The target is 6,7-dimethyl-8-ribityllumazine synthase from Polynucleobacter necessarius subsp. necessarius: MTNSTSDFVGVLEADLNGQDLRIGIVQARFNEDHCVALTSACINELLSLGVTQSDIKLVTVPGALEISFALQKMAETGEFDGLIALGAVIRGETYHFELVSNESAASITRISIDSGLPIANGVLTCDTDEQANARVQVKGAECAQAVVEMANLALALTPDIDIEINASEEE

The starting design is a 69-residue minibinder: NLEDLIERMNALKAEYMEFSQEAGSFDKELDKIMIKMLLNMDDEEELEEAAEEFEEILEELEEEYEEEQ

The two are predicted to dock like this:
């Protein structure tokens, strides 16, 4: 036995309870077959985590480079506890693929930090359609899990929100 | 009912992918129906429309597979 689980007192455990979370999804339409598969898997997982369907808002945009604008607009509304970007970029020419992939990821991260709103990045970057097909179900579900966990983390670390609800009631 | 429709749609997607990798438009349409059902779970009228759309796609796929034989 060379590795052990941490037993630190006061560790905030991952909270995957999606109840009362308001989630916005921006889905790209380029490579639409992959994108709707990502969105279907993502919404299914959000619902399984307890997010109410009426608290999920879906917006679509032409392609991966347009996701960041929609995310910024949604963040500006103050109506969401977390956002999800869903898209698929398949390698064609090396320069174009890396440009779209890097700029999309960089802008999503910037918006998340600047707005203080968790944003799960579900823009797949794959070499082939087959690789994307193999990943859409898992990636969609992982984004749902990530945004719920990060929204709850943000609430737990923000002193002006009702974070005490769960800490004192569990025991 | 919604759970039965979801199971049938998932089984169809798995079976269809095995036989035809090039017909991505059917996979796309099935996923759009799934999104509609998941976001409108409490709306019986919307679920009935989604079930009808699913049955139409199933009929088209069965016809296409029979023609390929």
């Amino acid at each position: 036995m060379t590795n052990s689980t941490s037993d630190f007192v006061g560790v905030l455990e991952a909270d995957l309870n999606g109840q009362d979370l308001r989630i916005g999804i921006v889905q790209a339409r380029f490579n639409e077959d992959h994108c709707v598969a990502l969105t279907s898997a993502c919404i299914n997982e959000l619902l399984s985590l307890g997010v109410t369907q009426s608290d999920i808002k879906l917006v679509t945009v032409p392609g991966a480079l347009e996701i960041s604008f929609a995310l910024q607009k949604m963040a500006e509304t103050g109506e969401f506890d977390g956002l999800i970007a869903l898209g698929a970029v398949i390698r064609g020419e090396t320069y174009h693929f890396e440009l779209v992939s890097n700029e999309s990821a960089a802008s999503i991260t910037r918006i998340s930090i600047d707005s203080g709103l968790p944003i799960a990045n579900g823009v797949l970057t794959c070499d082939t359609d087959e690789q994307a097909n193999a990943r859409v179900q898992v990636k969609g579900a992982e984004c749902a899990q990530a945004v719920v966990e990060m929204a709850n983390l943000a609430l737990a670390l923000t002193p002006d929100i009702d974070i005490e609800i769960n800490a004192s009631e569990e025991e | 009912n919604l759970e039965d429709l979801i199971e049938r749609m998932n089984a169809l997607k798995a079976e269809y992918m095995e036989f035809s990798q090039e017909a991505g438009s059917f996979d796309k349409e099935l996923d759009k129906i799934m999104i509609k059902m998941l976001l409108n779970m409490d709306d019986e009228e919307e679920l009935e429309e989604a079930a009808e759309e699913f049955e139409e796609i199933l009929e088209e796929l069965e016809e296409e597979y029979e023609e390929e034989q």

The site is mostly helical. It runs from the target's acidic E32 and D33, past V36, A37, T39, S40 and A41, to I43, N44 and L47. Helical N133, V136 and Q137 lie nearby, as do strand residues Q27, I56 and L58 and loop residue Q53. Every structure here, and every verdict on binding, is computed rather than measured. Each mutant is built from the best design so far and compared with it, and its substitutions are kept only if it wins.

What happens with D31→K and I35→Y, both in the binder's second helix? D31 rests against target V36, A37 and S40, and I35 against target V36, T39, S40 and I43.

Result: The mutant underperforms badly in silico, with no reliable bound structure. Either the reversed charge or the bulky ring could be responsible.

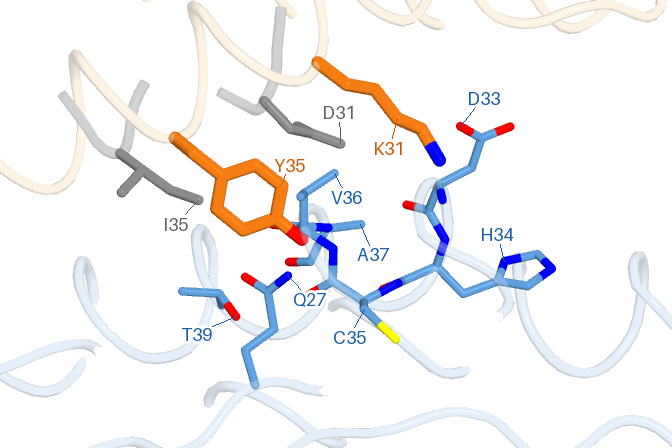
D31→K and I35→Y overlaid on the earlier pose near target V36, A37 and T39, with old side chains gray, new ones orange and target residues blue. Each close-up shows one of several predicted models, with close polar atoms joined by dashes; only those that persist from model to model count as bonds in the text.

How does L39→V fare? This second-helix leucine touches target I43 and I56.

Result: It underperforms in silico, and its placement is uncertain. Valine may be too short to reach those isoleucines, and it is less comfortable in a helix.

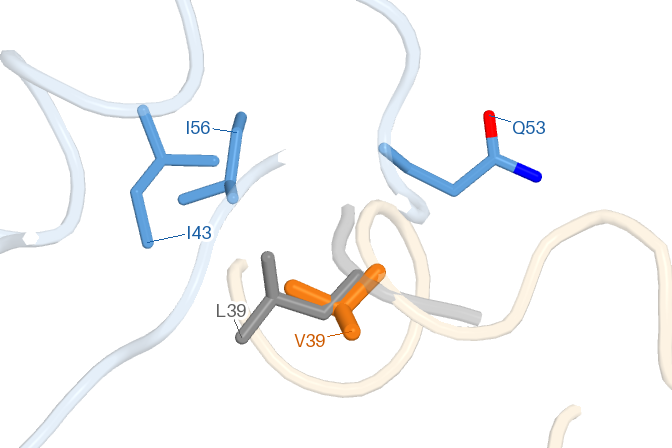
L39→V overlaid on the earlier pose, beside target I43, Q53 and I56.

What about G24→Y with I35→P? The binder's loop residue G24 has no consistent partner, while I35 lies along the target helix from V36 to I43.

Result: The pair falls far behind computationally, without a dependable pose. Proline probably distorts the binding helix, though losing a flexible glycine may also matter.

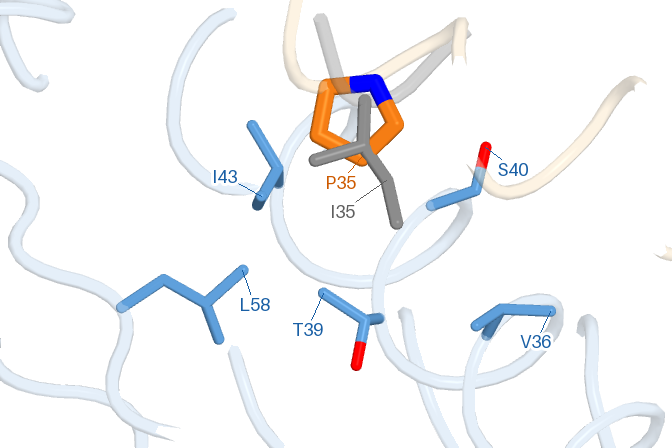
I35→P overlaid on the earlier pose, near target V36, T39, S40 and I43.

What does I35→F do alone? It keeps a hydrophobic side chain where isoleucine meets target V36, T39, S40 and I43.

Result: In silico it underperforms by a wide margin, and no convincing complex emerges. The space between the helices seems too tight for a ring.

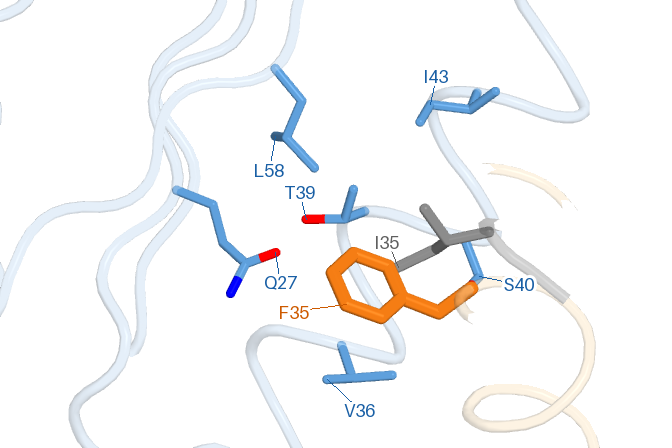
I35→F with target V36, T39, S40 and I43.

How do K32→R and L39→F fare together? In the second helix, K32 forms a salt bridge with target E32 and touches V36, while binder L39 meets target I43 and I56.

Result: This mutant underperforms heavily in silico and cannot be placed reliably. Arginine preserves the charge, so the ring is the likelier suspect.

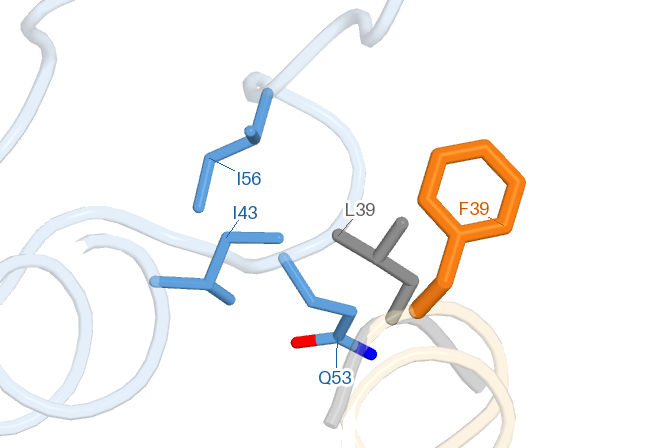
L39→F overlaid on the earlier pose, near target I43, Q53 and I56.

And L39→F by itself, changing only the leucine against target I43 and I56?

Result: Again the computed loss is large and the pose uncertain. Phenylalanine is enough to do the damage, presumably because its flat ring fits poorly here.

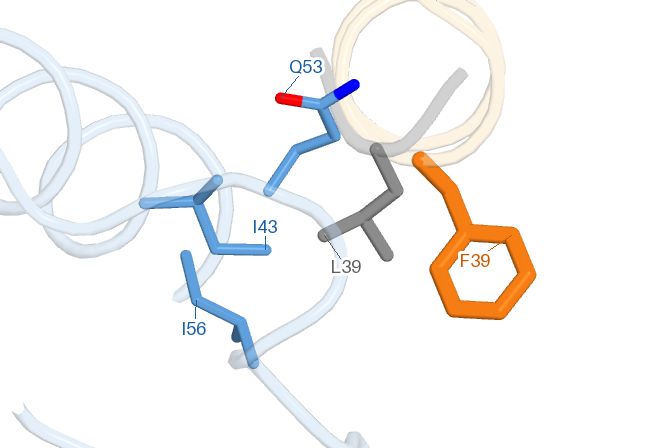
The single substitution L39→F overlaid on the earlier pose, beside target I43 and I56.

What comes of M34→K with L39→H? On the binder's second helix, M34 touches target S40, and L39 covers the target's two isoleucines.

Result: The mutant greatly underperforms in silico, with no settled position. Polar histidine may suit that greasy patch poorly, but the lysine's effect cannot be separated out.

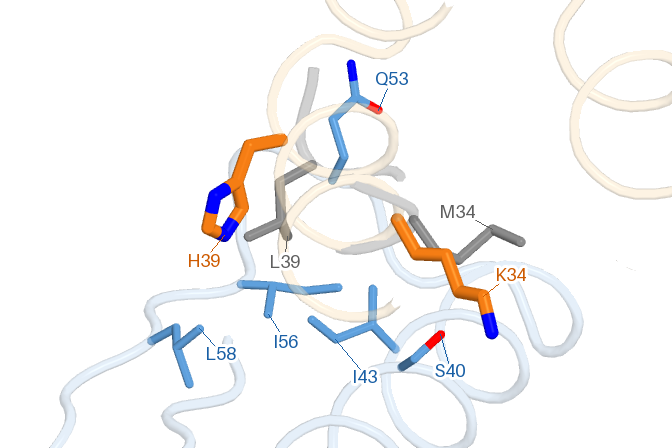
M34→K and L39→H overlaid on the earlier pose, near target S40, I43 and I56.

What about M17→W, in the binder's first helix? The methionine makes no consistent contact with the target.

Result: It outperforms the starting design by a wide margin in silico and becomes the best design so far. W17 settles against target N44, which also gains a hydrogen bond from binder K13. Binder F26 now meets target A37 and V136, while binder D42 loses its hydrogen bond to target Q53. The large indole plausibly bridges a gap, bringing the first helix and the following loop into the interface.

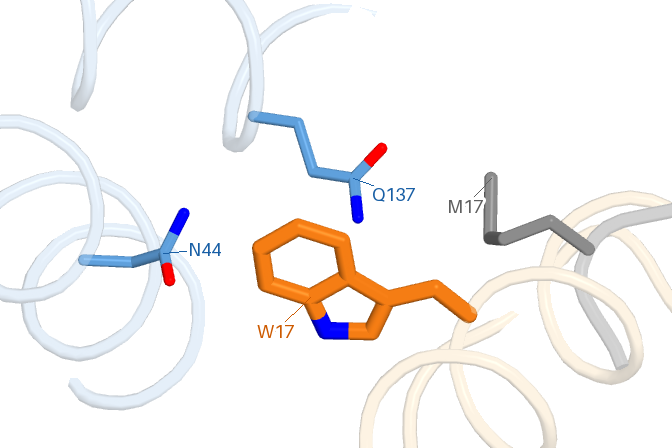
M17→W near target N44 and Q137, with the old binder overlaid on the new pose.

With W17 in place, how do K28→H and D31→F fare? Second-helix K28 forms salt bridges with target E32 and D33 and touches V36. Binder D31 hydrogen-bonds to target S40 and lies against V36 and A37.

Result: The pair underperforms severely in silico, leaving no trustworthy pose. Mostly neutral histidine is a poor partner for two acids, and phenylalanine cannot supply the hydrogen bond, so either could be the cause.

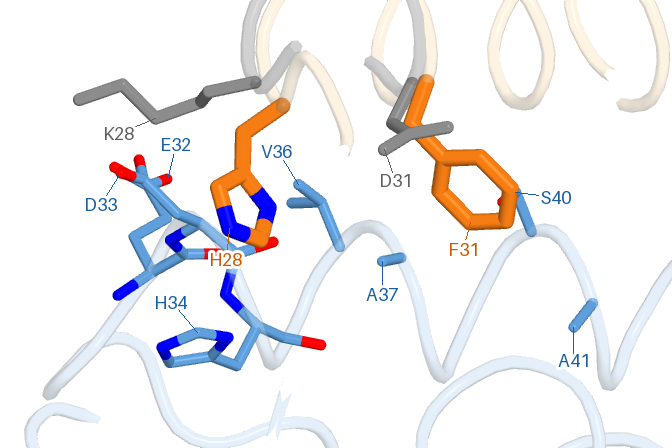
K28→H and D31→F overlaid on the earlier pose, near target E32, D33 and S40.

What happens with L38→H and L39→E? In the second helix, L38 contacts target I43, N44 and L47, and its neighbour now reaches target I43, I56 and L58.

Result: Predicted performance drops steeply, and the binder's position is unresolved. Burying polar or charged groups against this largely hydrophobic surface is probably costly.

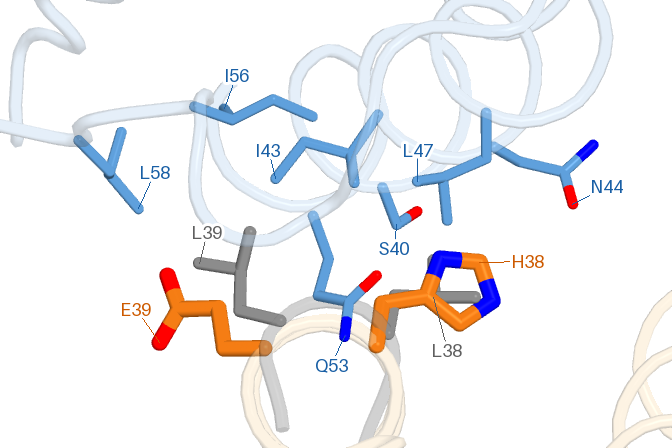
L38→H and L39→E overlaid on the earlier pose, near target I43, L47, I56 and L58.

How about F26→N with D31→T? The binder's loop residue F26 covers target A37, V136 and Q137, and D31 holds the hydrogen bond to target S40.

Result: The mutant underperforms in silico. N26 only grazes target A37 and Q137, and T31 keeps just target V36. Binder W17, K28 and K32 also lose packing against target N44, V36 and E32, respectively. Giving up both ring and hydrogen bond seems to loosen the wider interface.

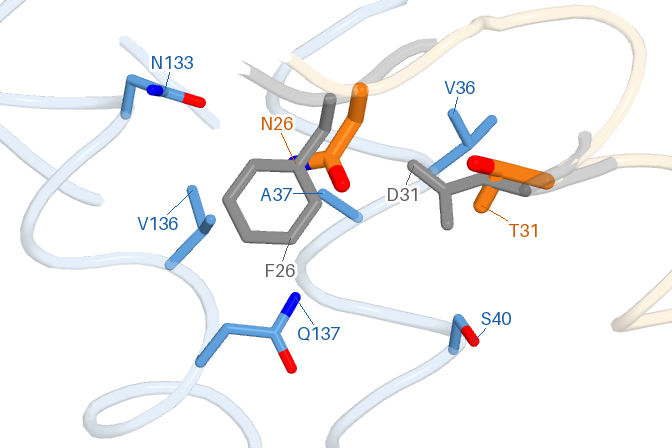
F26→N and D31→T with target V36, A37, S40, V136 and Q137.

What do I35→W and L38→Y do together? I35 now sits on target V36, T39 and S40, and L38 on target I43, N44 and L47.

Result: In silico the pair underperforms sharply, with no credible docked arrangement. Two larger rings may hold the helices apart, consistent with the earlier aromatics at position 35.

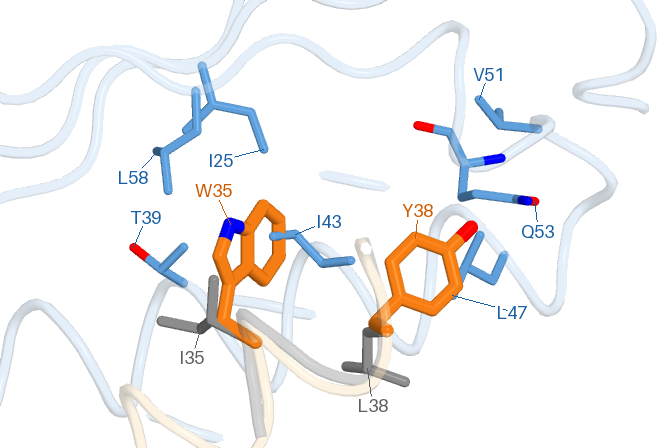
I35→W and L38→Y overlaid on the earlier pose, near target T39, I43 and L47.

What about L38→M, which swaps the leucine on target I43, N44 and L47 for an unbranched chain?

Result: It underperforms by a large margin in silico. M38 retains only target I43. Binder K13 loses its hydrogen bond to target N44, W17 its packing there, and F26 its contact with target A37. Leucine's branched tip may brace this region in a way flexible methionine cannot.

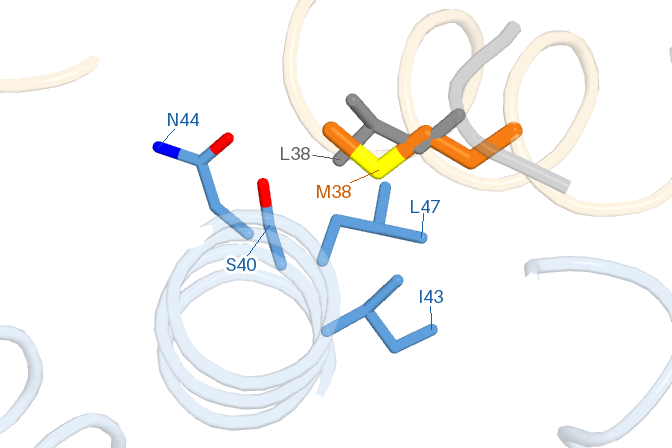
L38→M with target S40, I43, N44 and L47.

How does L39→I fare? It replaces the leucine touching target I43, I56 and L58 with its isomer.

Result: The computed setback is large, and no pose is well supported. Since only the branch point moves, shape or helix preference appears to matter beyond hydrophobicity.

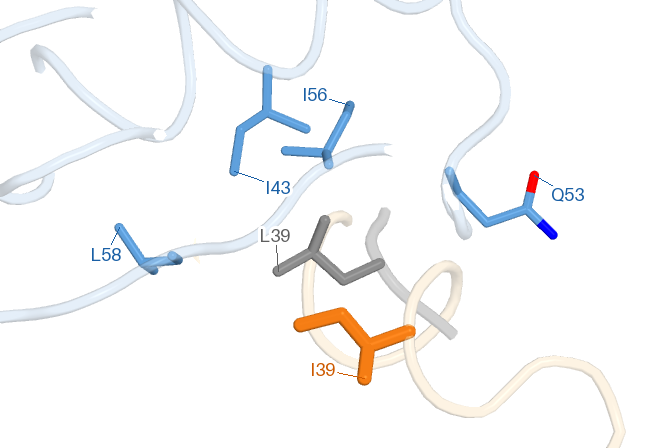
L39→I overlaid on the earlier pose, beside target I43, I56 and L58.

What does L38→W do where leucine meets target I43, N44 and L47?

Result: It underperforms in silico. Tryptophan touches the same residues, so the contacts do not explain the loss.

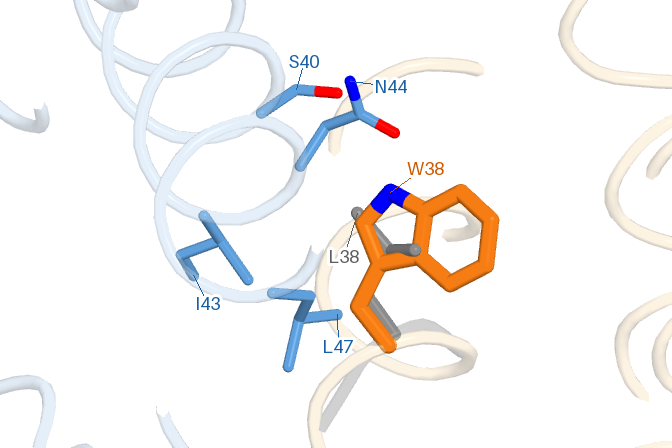
L38→W with target S40, I43, N44 and L47.

What comes of S20→A with F26→Y? First-helix S20 has no regular target partner, while F26 lies on target A37, V136 and Q137.

Result: The mutant outperforms the best design so far in silico, and both substitutions are kept. Y26 preserves the ring's contacts and adds target N133, although binder K28 loses its salt bridge to target D33 and binder L39 leaves target L58. The hydroxyl may extend the ring's reach, and alanine may steady the helix, but neither is tested alone.

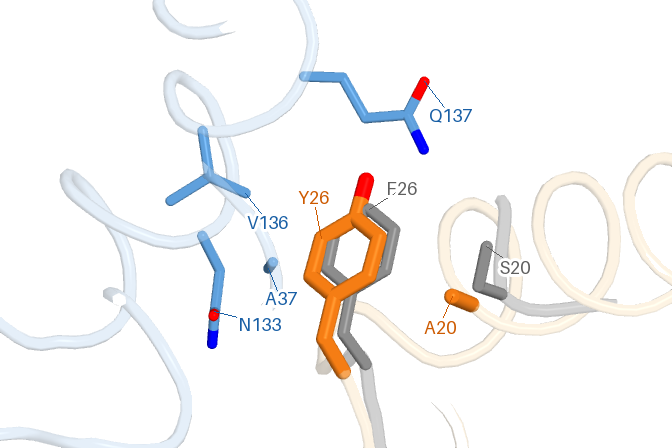
S20→A and F26→Y with target A37, N133, V136 and Q137.

How do K13→S and K32→L fare? First-helix K13 touches and hydrogen-bonds to target N44, while K32 pairs with target E32 and contacts V36.

Result: In silico, the pair underperforms. S13 has no lasting contact, and L32 keeps only target V36. Binder W17 also loses target A41, and Y26 loses target Q137. Serine is probably too short for the hydrogen bond, and leucine cannot form a salt bridge, so both may contribute.

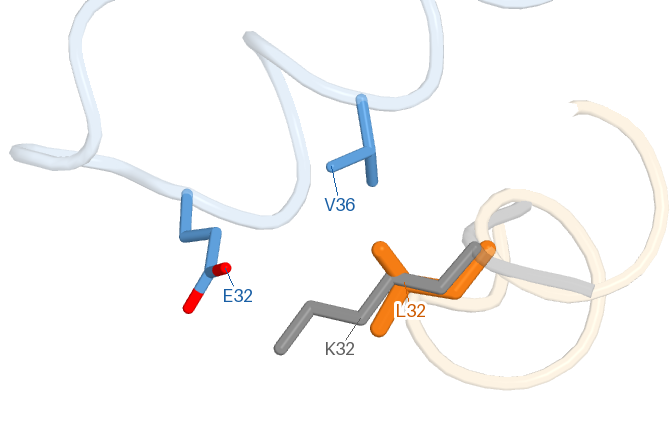
K32→L with target E32 and V36.

The best design overall carries M17→W, S20→A and F26→Y, and far outperforms the start in silico, with a confidently predicted interface: NLEDLIERMNALKAEYWEFAQEAGSYDKELDKIMIKMLLNMDDEEELEEAAEEFEEILEELEEEYEEEQ

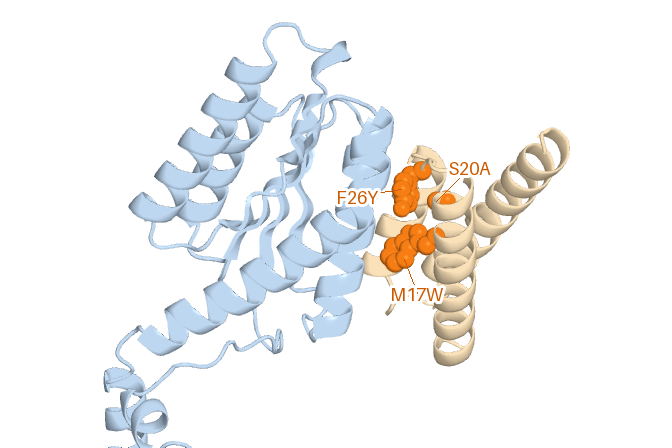
The final complex, with the target pale blue, the binder pale orange and the side chains from M17→W, S20→A and F26→Y as orange spheres.

The predictions favor a binder helix with closely fitting aliphatic side chains: I35 against target V36, T39 and S40, L38 against target I43, N44 and L47, and L39 against target I43 and I56. Polar residues flank them, with binder K28 and K32 near the target's acidic E32 and D33, D31 hydrogen-bonded to target S40, and K13 to target N44. The evidence for those polar positions comes only from paired substitutions.

Aromatics are favored beside that helix, where W17 covers target S40, A41, N44 and Q137, and Y26, introduced together with A20, covers target A37, N133, V136 and Q137. The backbone of binder G24 adds a hydrogen bond to target N133. The predictions argue against rings or polar groups at binder positions 35, 38 and 39, and against proline in that helix. Even swaps as mild as L38→M and L39→I are expected to weaken binding considerably.